User: The target is a putative lactoylglutathione lyase.

Target sequence: MLIGFEHIGVTSSNLDRTIAFYCGQLGLKLVLRKQQPRGEMAFLDAGGGMLEVFAPNGHITRSRDVPPLEAGMRHLTLAVTDVDALIAELEASGTEIVEYPRAAHNTEMFKRVAFCRDPDGIVVELAERIEQR

Starting minibinder: SSPRERKREAQIAELQKIRKKLYSKLSALIKELKQLRAKGPGAAGEEKAQVRKMIAQVKAMAEKVDGKIHALRAQQ

Structure prediction before any mutation:
């Protein structure tokens, strides 16, 4: 029987920088960090699933967006309570803002959303749930 | 592009500048509130309340600016 969402794997160019972003600024919890033969890894808990972050040895290029007509993972979404304050703080620290907070398109599920990028260019959506959730 | 399209684009660009300034003000107010909270839960009560009111006002302005940008884009 399915228990729930477990994790998504992402690649990082610098594990310290990635942890500072997701844990330090966004509030995910560092669960595990260890060395492996081909790089460093960490598990970051978002409260309903995790990020498995791998930082391989060697040069890592910036993430590329999924084009509109190609299948792929377009973004990661994290549930937050005050997207306006969070975006203000993220921008002040140098985070790239893709879309400032706005009304969600899926008003049955979310009130407000914003989009930013993690340190490697991965698109991160920050979403405020409707009160009924 | 037509003169009407250039005017609309200029209006959106001006609103984007205003929005950026509002988020800069919001981050400064959040920093101020954090500094007041660091004095303890019973300290600086009136100052905390005033900063929270200003935060709410800045958020309301940012929402109005976003709505104007959205309305202008929907005319295309």
């Amino acid at each position: 029987m399915l228990i729930g969402f477990e994790h998504i794997g992402v690649t990082s160019s610098n594990l310290d920088r990635t942890i500072a972003f997701y844990c330090g600024q966004l509030g995910l919890k560092l669960v595990l960090r260890k060395q492996q033969p081909r790089g460093e890894m960490a598990f970051l808990d978002a409260g309903g699933g995790m990020l498995e972050v791998f930082a391989p040895n060697g040069h890592i290029t910036r993430s590329r967006d999924v084009p509109p007509l190609e299948a792929g993972m377009r973004h990661l979404t994290l549930a937050v309570t005050d997207v306006d304050a969070l975006i203000a703080e993220l921008e002040a620290s140098g985070t790239e803002i893709v879309e400032y907070p706005r009304a969600a398109h899926n008003t049955e599920m979310f009130k407000r959303v914003a989009f930013c990028r993690d340190p490697d260019g991965i698109v991160v959506e920050l979403a405020e749930r409707i009160e009924q959730r | 592009s037509s003169p009407r399209e250039r005017k609309r684009e200029a209006q959106i660009a001006e609103l984007q500048k205003i929005r950026k300034k509002l988020y800069s003000k919001l981050s400064a107010l959040i920093k101020e509130l954090k500094q007041l909270r660091a004095k303890g839960p019973g300290a600086a009560g009136e100052e905390k309340a005033q900063v929270r009111k200003m935060i709410a006002q800045v958020k309301a302005m940012a929402e109005k600016v976003d709505g104007k940008i959205h309305a202008l884009r929907a005319q295309q």

Model: All structures and effects discussed here are computed predictions, not experimental measurements.

User: What happens with valine in place of the binder's Ser27 and glycine in place of its Glu63?

Model: This mutant is a large predicted loss, with no reliable placement on the target. Ser27, in the binder's first helix, originally rests against target Ala88, while Glu63, in the second, grazes target Arg112. Branched valine may crowd Ala88, and glycine may loosen the helix, but their effects cannot be separated.

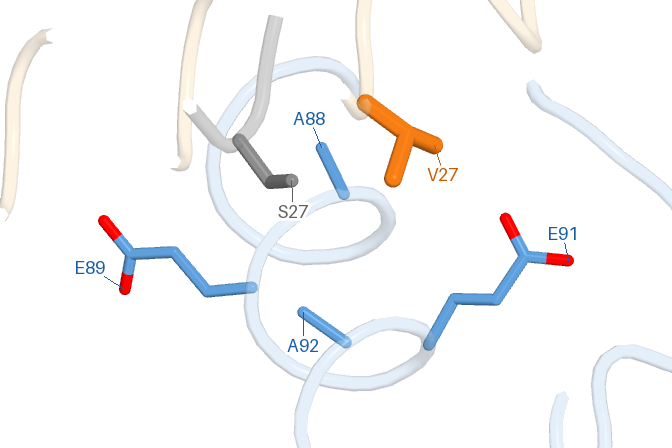
Valine in place of binder Ser27 near target Ala88 and Ala92, with the old side chain gray, the new one orange and target residues blue. Each close-up shows one of several predicted models, with close polar atoms joined by dashes; some don't hold up in repeat predictions, and the text doesn't count them.

User: And glutamate in place of Arg19, with threonine in place of Asp66?

Model: The prediction is essentially unchanged. Binder position 19, in the first helix, still meets target Tyr100, and position 66, in the second, still meets target Arg102, now joined by binder His70. The starting design remains the parent sequence, the best so far and the basis for further edits.

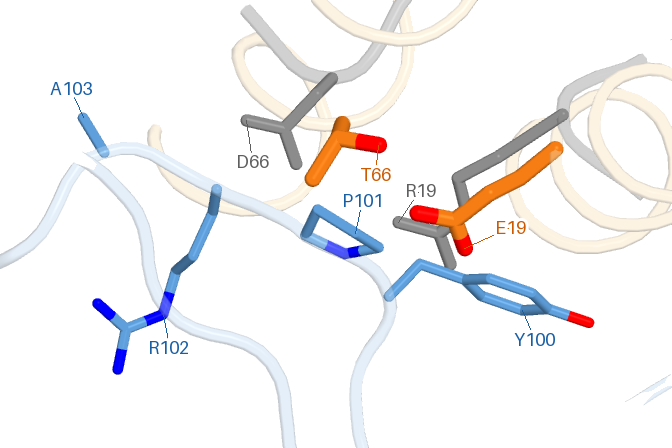
Glutamate and threonine in place of binder Arg19 and Asp66, near target Tyr100 and Arg102.

User: What about isoleucine in place of Ser27 and glutamine in place of Asp66?

Model: A large predicted loss follows. The original residues touch target Ala88 and Arg102, but the mutant has no dependable bound arrangement. Isoleucine branches near the backbone, like valine, so crowding at position 27 is again plausible, though not isolated.

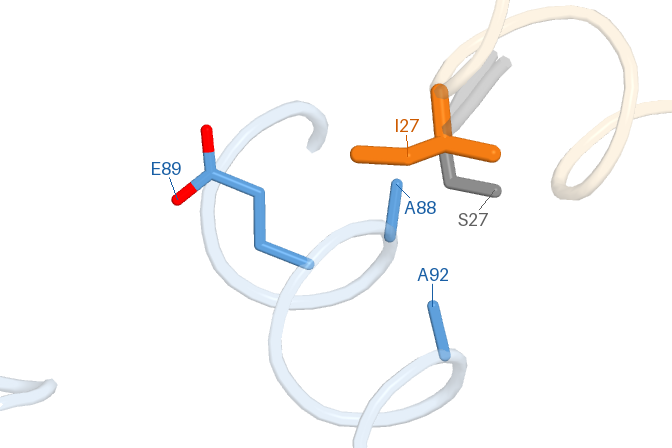
Isoleucine in place of binder Ser27, near target Ala88, Glu89 and Ala92.

User: How does the binder fare with alanine in place of Arg19 and tryptophan in place of Asp66?

Model: It suffers a large predicted loss, and its position becomes uncertain. Alanine may be too short to reach target Tyr100 as arginine does, or tryptophan too bulky for aspartate's spot beside target Arg102.

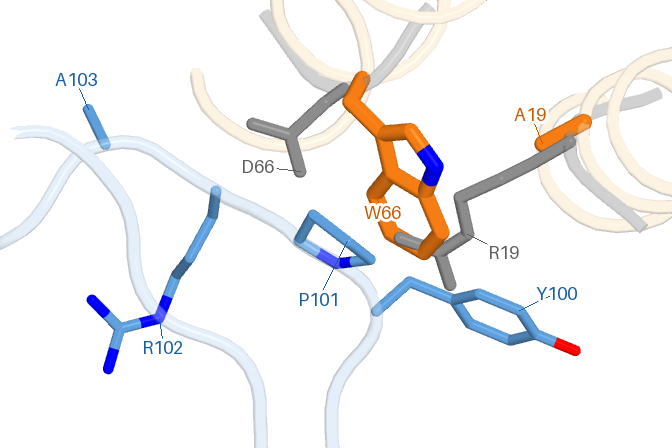
Alanine and tryptophan in place of binder Arg19 and Asp66, overlaid on the earlier pose near target Tyr100 and Arg102.

User: What does glutamine in place of His70 do?

Model: It makes no appreciable predicted difference and is not kept. In this parent sequence, neither side chain maintains contact with the target from its place in the second helix.

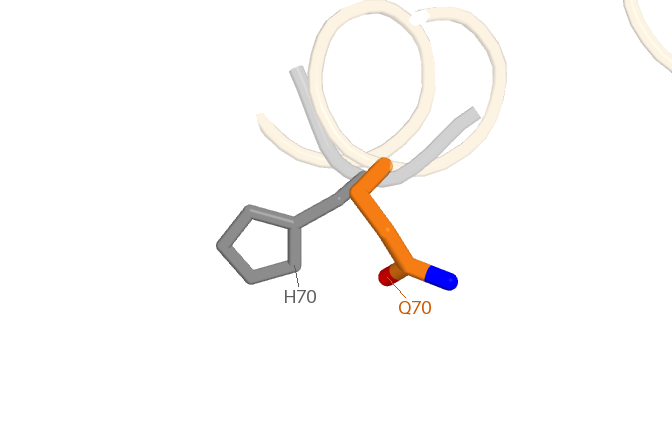
Glutamine in place of binder His70, with no target residue near enough to draw.

User: And glutamine in place of Arg19?

Model: That gives a predicted gain, and the mutant becomes the parent sequence. Glutamine lies against target Tyr100 as arginine does, while binder Tyr23 loses contact with target Ile87, so the contacts do not explain the gain. A neutral polar group may suit this spot better than a positive charge.

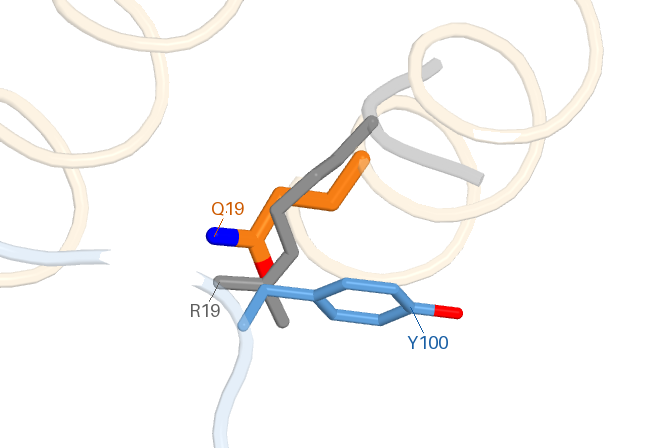
Glutamine in place of binder Arg19, beside target Tyr100.

User: What comes of glutamate in place of Asp66?

Model: The predicted result is about level, so Asp66 stays. The longer acid still leans on target Arg102, and binder Tyr23 regains target Ile87 without evident benefit.

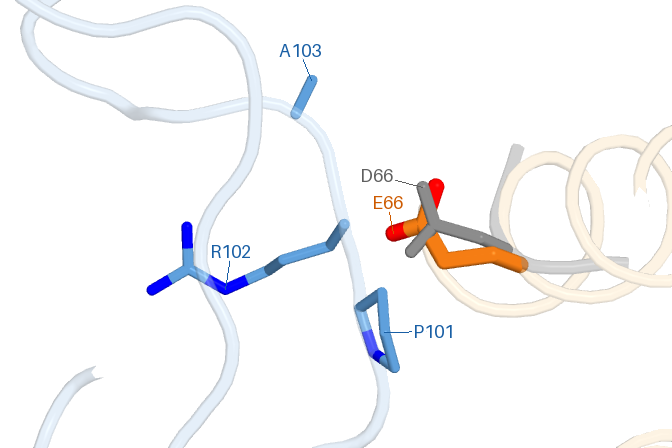
Glutamate in place of binder Asp66, near target Pro101, Arg102 and Ala103.

User: Suppose the binder has phenylalanine in place of Gln19 and alanine in place of Glu63.

Model: The predicted loss is large, and no trustworthy complex emerges. In the parent sequence, Gln19 touches target Tyr100 and Glu63 forms a salt bridge with target Arg112. Alanine cannot make that charge pair, and phenylalanine adds a rigid ring, so either edit could be responsible.

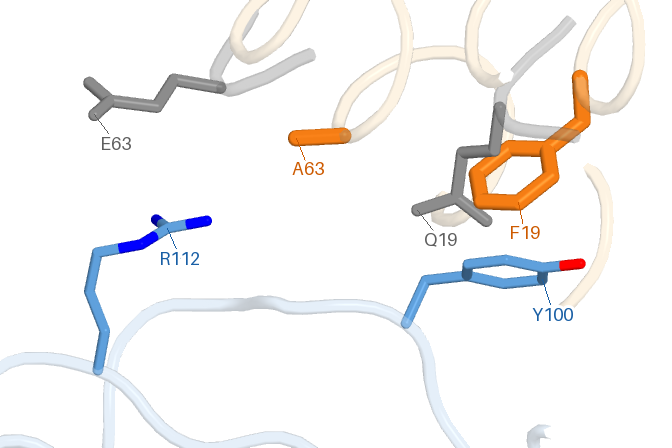
Phenylalanine and alanine in place of binder Gln19 and Glu63, near target Tyr100 and Arg112.

User: What about arginine in place of Ile30?

Model: This single edit brings a large predicted loss. Ile30, in the binder's first helix, nestles against Ala85 and Glu89 on a target helix, whereas the mutant cannot be placed reliably. Although arginine could in principle pair with Glu89, the site appears to prefer compact hydrophobic packing.

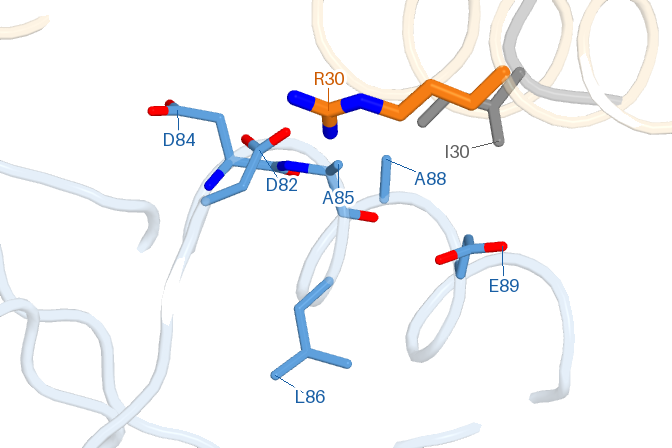
Arginine in place of binder Ile30, overlaid on the earlier pose near target Ala85 and Glu89.

User: And leucine in place of Gln19, with aspartate in place of Glu63?

Model: The pair produces a large predicted loss and leaves the binding geometry unresolved. Aspartate keeps the charge but may fall short of target Arg112, while leucine removes the polar amide beside target Tyr100. Neither explanation is tested separately.

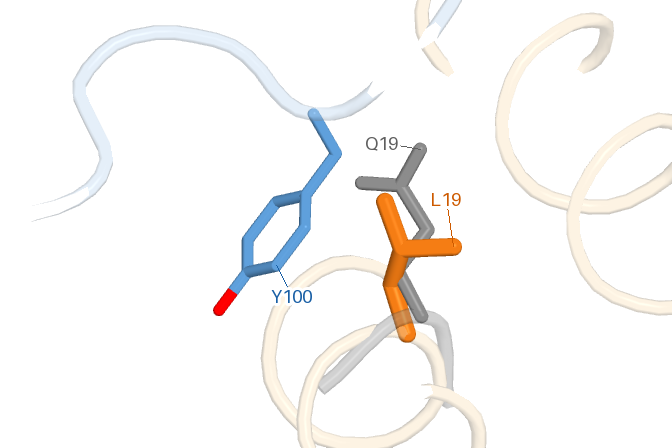
Leucine in place of binder Gln19, beside target Tyr100.

User: What happens with isoleucine in place of Arg8 and alanine in place of Ser27?

Model: There is a predicted gain, and both edits enter the parent sequence. Position 8, in the first helix, has no lasting target contact before or after. Ala27 sits against target Ala88, as serine does. Being small, nonpolar and helix-favoring, alanine plausibly suits this close approach between helices, although Ile8 may also contribute.

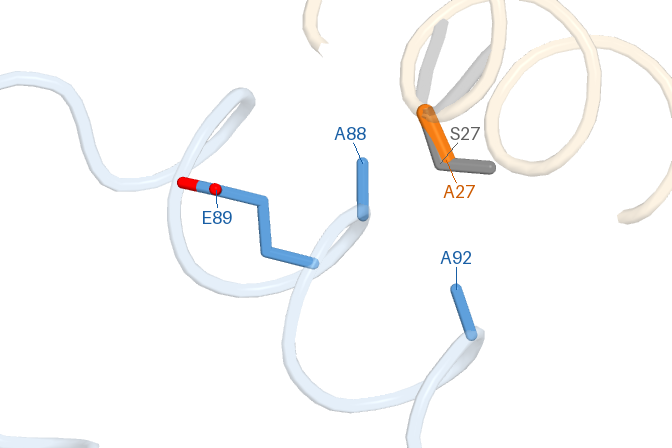
Alanine in place of binder Ser27, near target Ala88, Glu89 and Ala92.

User: How about glutamate in place of Tyr23 and isoleucine in place of Leu26?

Model: This is a large predicted loss, without a credible docking arrangement. From the first helix, Tyr23 hydrogen-bonds to target Asp84 and lies against Asp84, Ala88, Tyr100 and Pro101, while binder Leu26 also covers Asp84 and Ala88. Glutamate removes the broad ring and probably puts like charges together. Isoleucine's different branching may add to the cost.

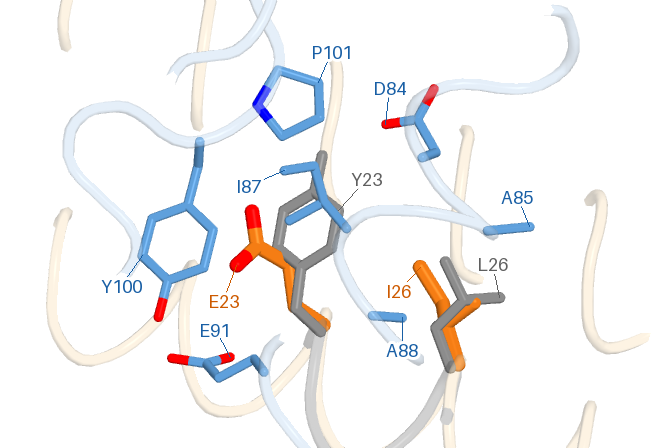
Glutamate and isoleucine in place of binder Tyr23 and Leu26, overlaid on the earlier pose near target Asp84, Ala88 and Tyr100.

User: And phenylalanine in place of Gln19, with leucine in place of Tyr23?

Model: Again the predicted loss is large, and the binder has no well-defined position. Leucine lacks Tyr23's hydroxyl for target Asp84 and its flat packing surface. That could matter greatly, but so could phenylalanine beside target Tyr100.

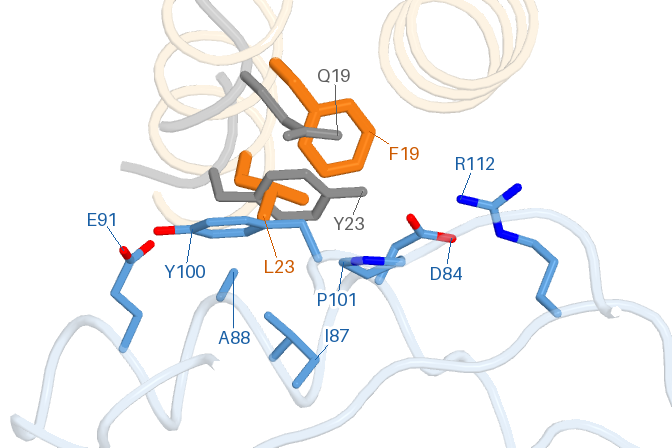
Phenylalanine and leucine in place of binder Gln19 and Tyr23, near target Asp84, Tyr100 and Pro101.

User: What does tyrosine in place of Gln19 do?

Model: It causes a large predicted loss. Tyr19 retains the contact with target Tyr100 and adds a hydrogen bond to the backbone of target Pro101, but binder Lys20 loses its salt bridge to target Glu91. Accommodating the ring may disturb its neighbors, so an added hydrogen bond need not improve a design.

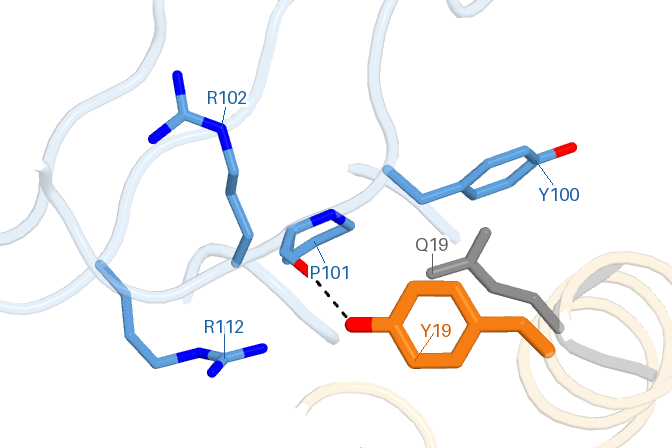
Tyrosine in place of binder Gln19, near target Tyr100 and Pro101.

User: What about alanine in place of Asp66 and glutamine in place of His70?

Model: Together they yield a predicted gain and join the parent sequence. Ala66 keeps the contact with target Arg102. Unlike the histidine, Gln70 also rests on Arg102 and hydrogen-bonds to the backbone of target Ala103. Binder Arg73 gains a salt bridge with target Glu99, and binder Tyr23 recovers target Ile87, while binder Lys20 stops touching target Tyr100.

Gln70 alone is neutral in the starting design, so the smaller Ala66 may let the second helix settle closer. The parent sequence also differs elsewhere by now, so this cooperation is an inference.

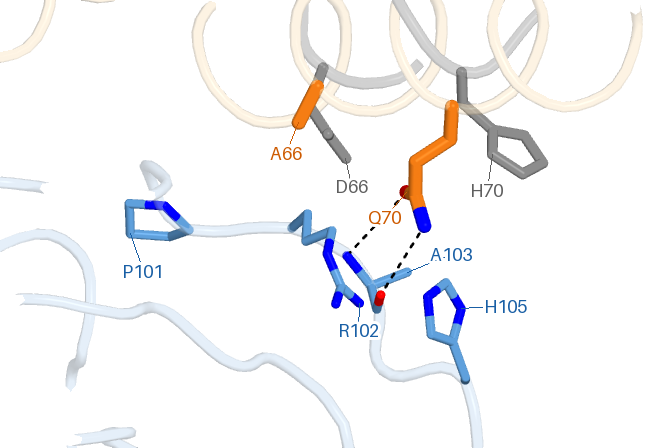
Alanine and glutamine in place of binder Asp66 and His70, near target Arg102, Ala103 and His105.

User: And glutamine in place of Ala66, with phenylalanine in place of Gln70?

Model: A large predicted loss results. Gln66 still touches target Arg102, but Phe70 makes no persistent contact, giving up both that arginine and the hydrogen bond to target Ala103. Losing the amide at position 70 is a likely cause, though extra bulk at 66 may contribute.

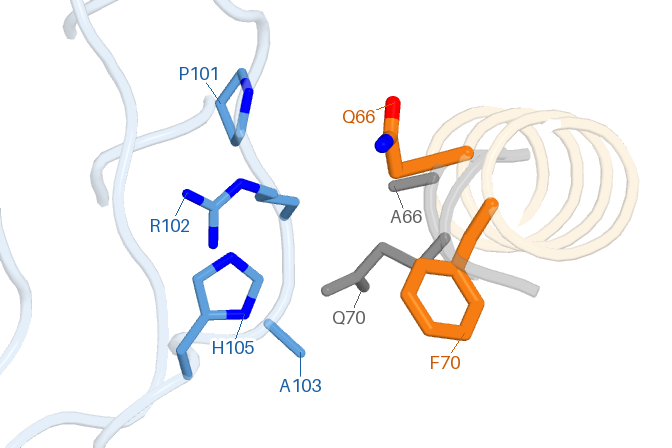
Glutamine and phenylalanine in place of binder Ala66 and Gln70, near target Arg102 and Ala103.

User: How does phenylalanine in place of Ile30 fare?

Model: It comes out as a predicted loss. The ring still reaches target Ala85 but no longer Glu89. Binder Leu26 also loses target Asp84 and Ala88, and binder Lys34 loses its salt bridge to Glu89. The larger side chain may prop the helices apart.

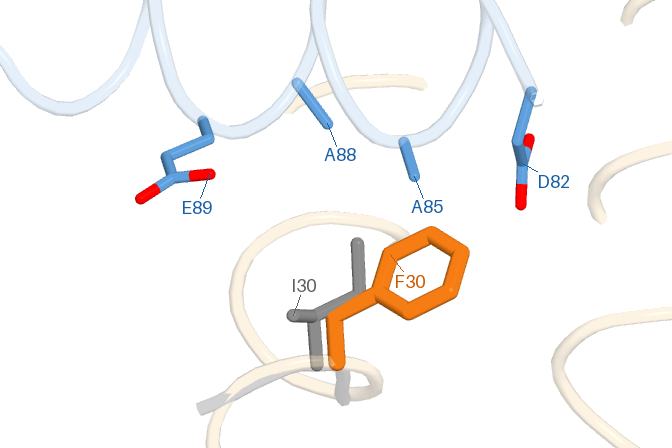
Phenylalanine in place of binder Ile30, near target Ala85, Ala88 and Glu89.

User: What about lysine in place of Gln19?

Model: The mutant shows a predicted loss. Lysine still meets target Tyr100, which binder Lys20 now touches too, but the salt bridge between binder Arg73 and target Glu99 disappears. As with arginine, positive charge at position 19 seems less suitable than glutamine's neutral amide.

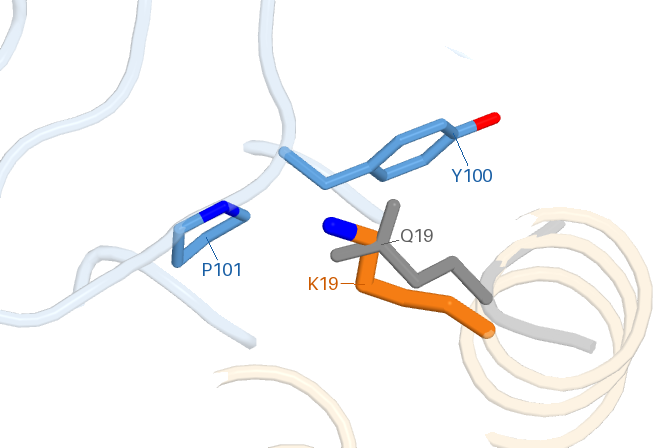
Lysine in place of binder Gln19, near target Tyr100 and Pro101.

User: And arginine in place of Lys34?

Model: No real gain or loss is predicted, and Lys34 stays. Both residues form a salt bridge from the first helix to target Glu89, suggesting that either positive group serves.

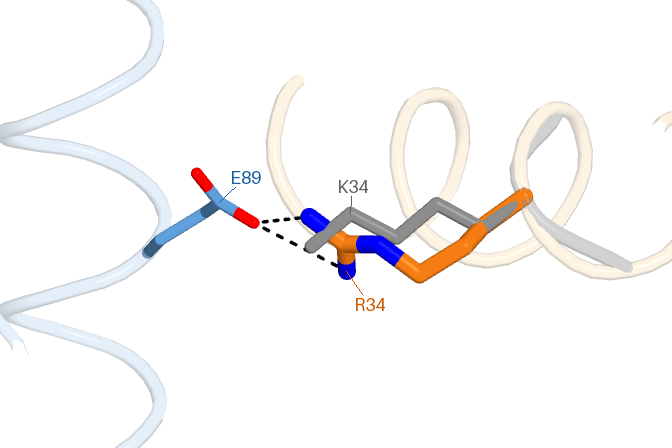
Arginine in place of binder Lys34, beside target Glu89.

User: Which design is best overall?

Model: It is the parent sequence carrying Ile8, Gln19, Ala27, Ala66 and Gln70, a large predicted gain over the start, with a confidently modelled interface.

Final sequence: SSPRERKIEAQIAELQKIQKKLYSKLAALIKELKQLRAKGPGAAGEEKAQVRKMIAQVKAMAEKVAGKIQALRAQQ

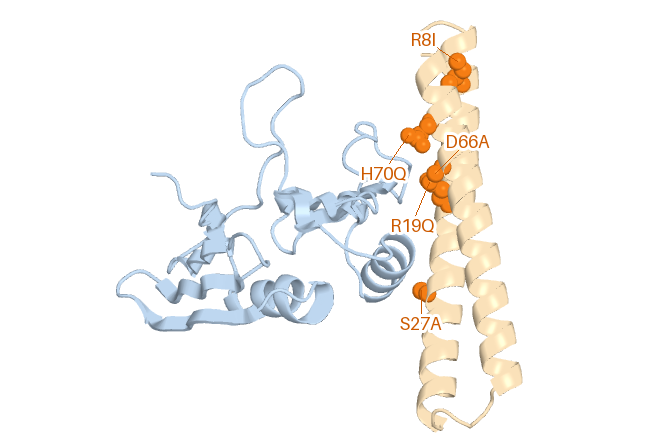
The whole final complex, with the target pale blue, the binder pale orange and side chains differing from the start as orange spheres.

User: What does this target want from a binder?

Model: The predictions favor a first helix that fits closely against the target helix bearing Asp84 and Ala88. Binder Tyr23 supplies a broad ring and a hydrogen bond to Asp84, supported by leucine at 26, a small residue such as alanine at 27 and compact, hydrophobic isoleucine at 30. At binder position 19, beside target Tyr100, neutral polar glutamine fares best.

Positive side chains surround this core, with binder Lys20, Lys34, Lys59 and Arg73 pairing with target Glu91, Glu89, Asp82 and Glu99, respectively. Arginine serves about equally at 34. On the second helix, the favored combination is small Ala66 with hydrogen-bonding Gln70, facing the target loop at Arg102 and Ala103.

Single edits argue against arginine or phenylalanine at binder position 30, and against tyrosine or a positive charge at 19. Less certainly, because the evidence comes from paired edits, the predictions also disfavor branched residues at 27, tryptophan at 66, phenylalanine at 70, and replacing Tyr23 or Glu63.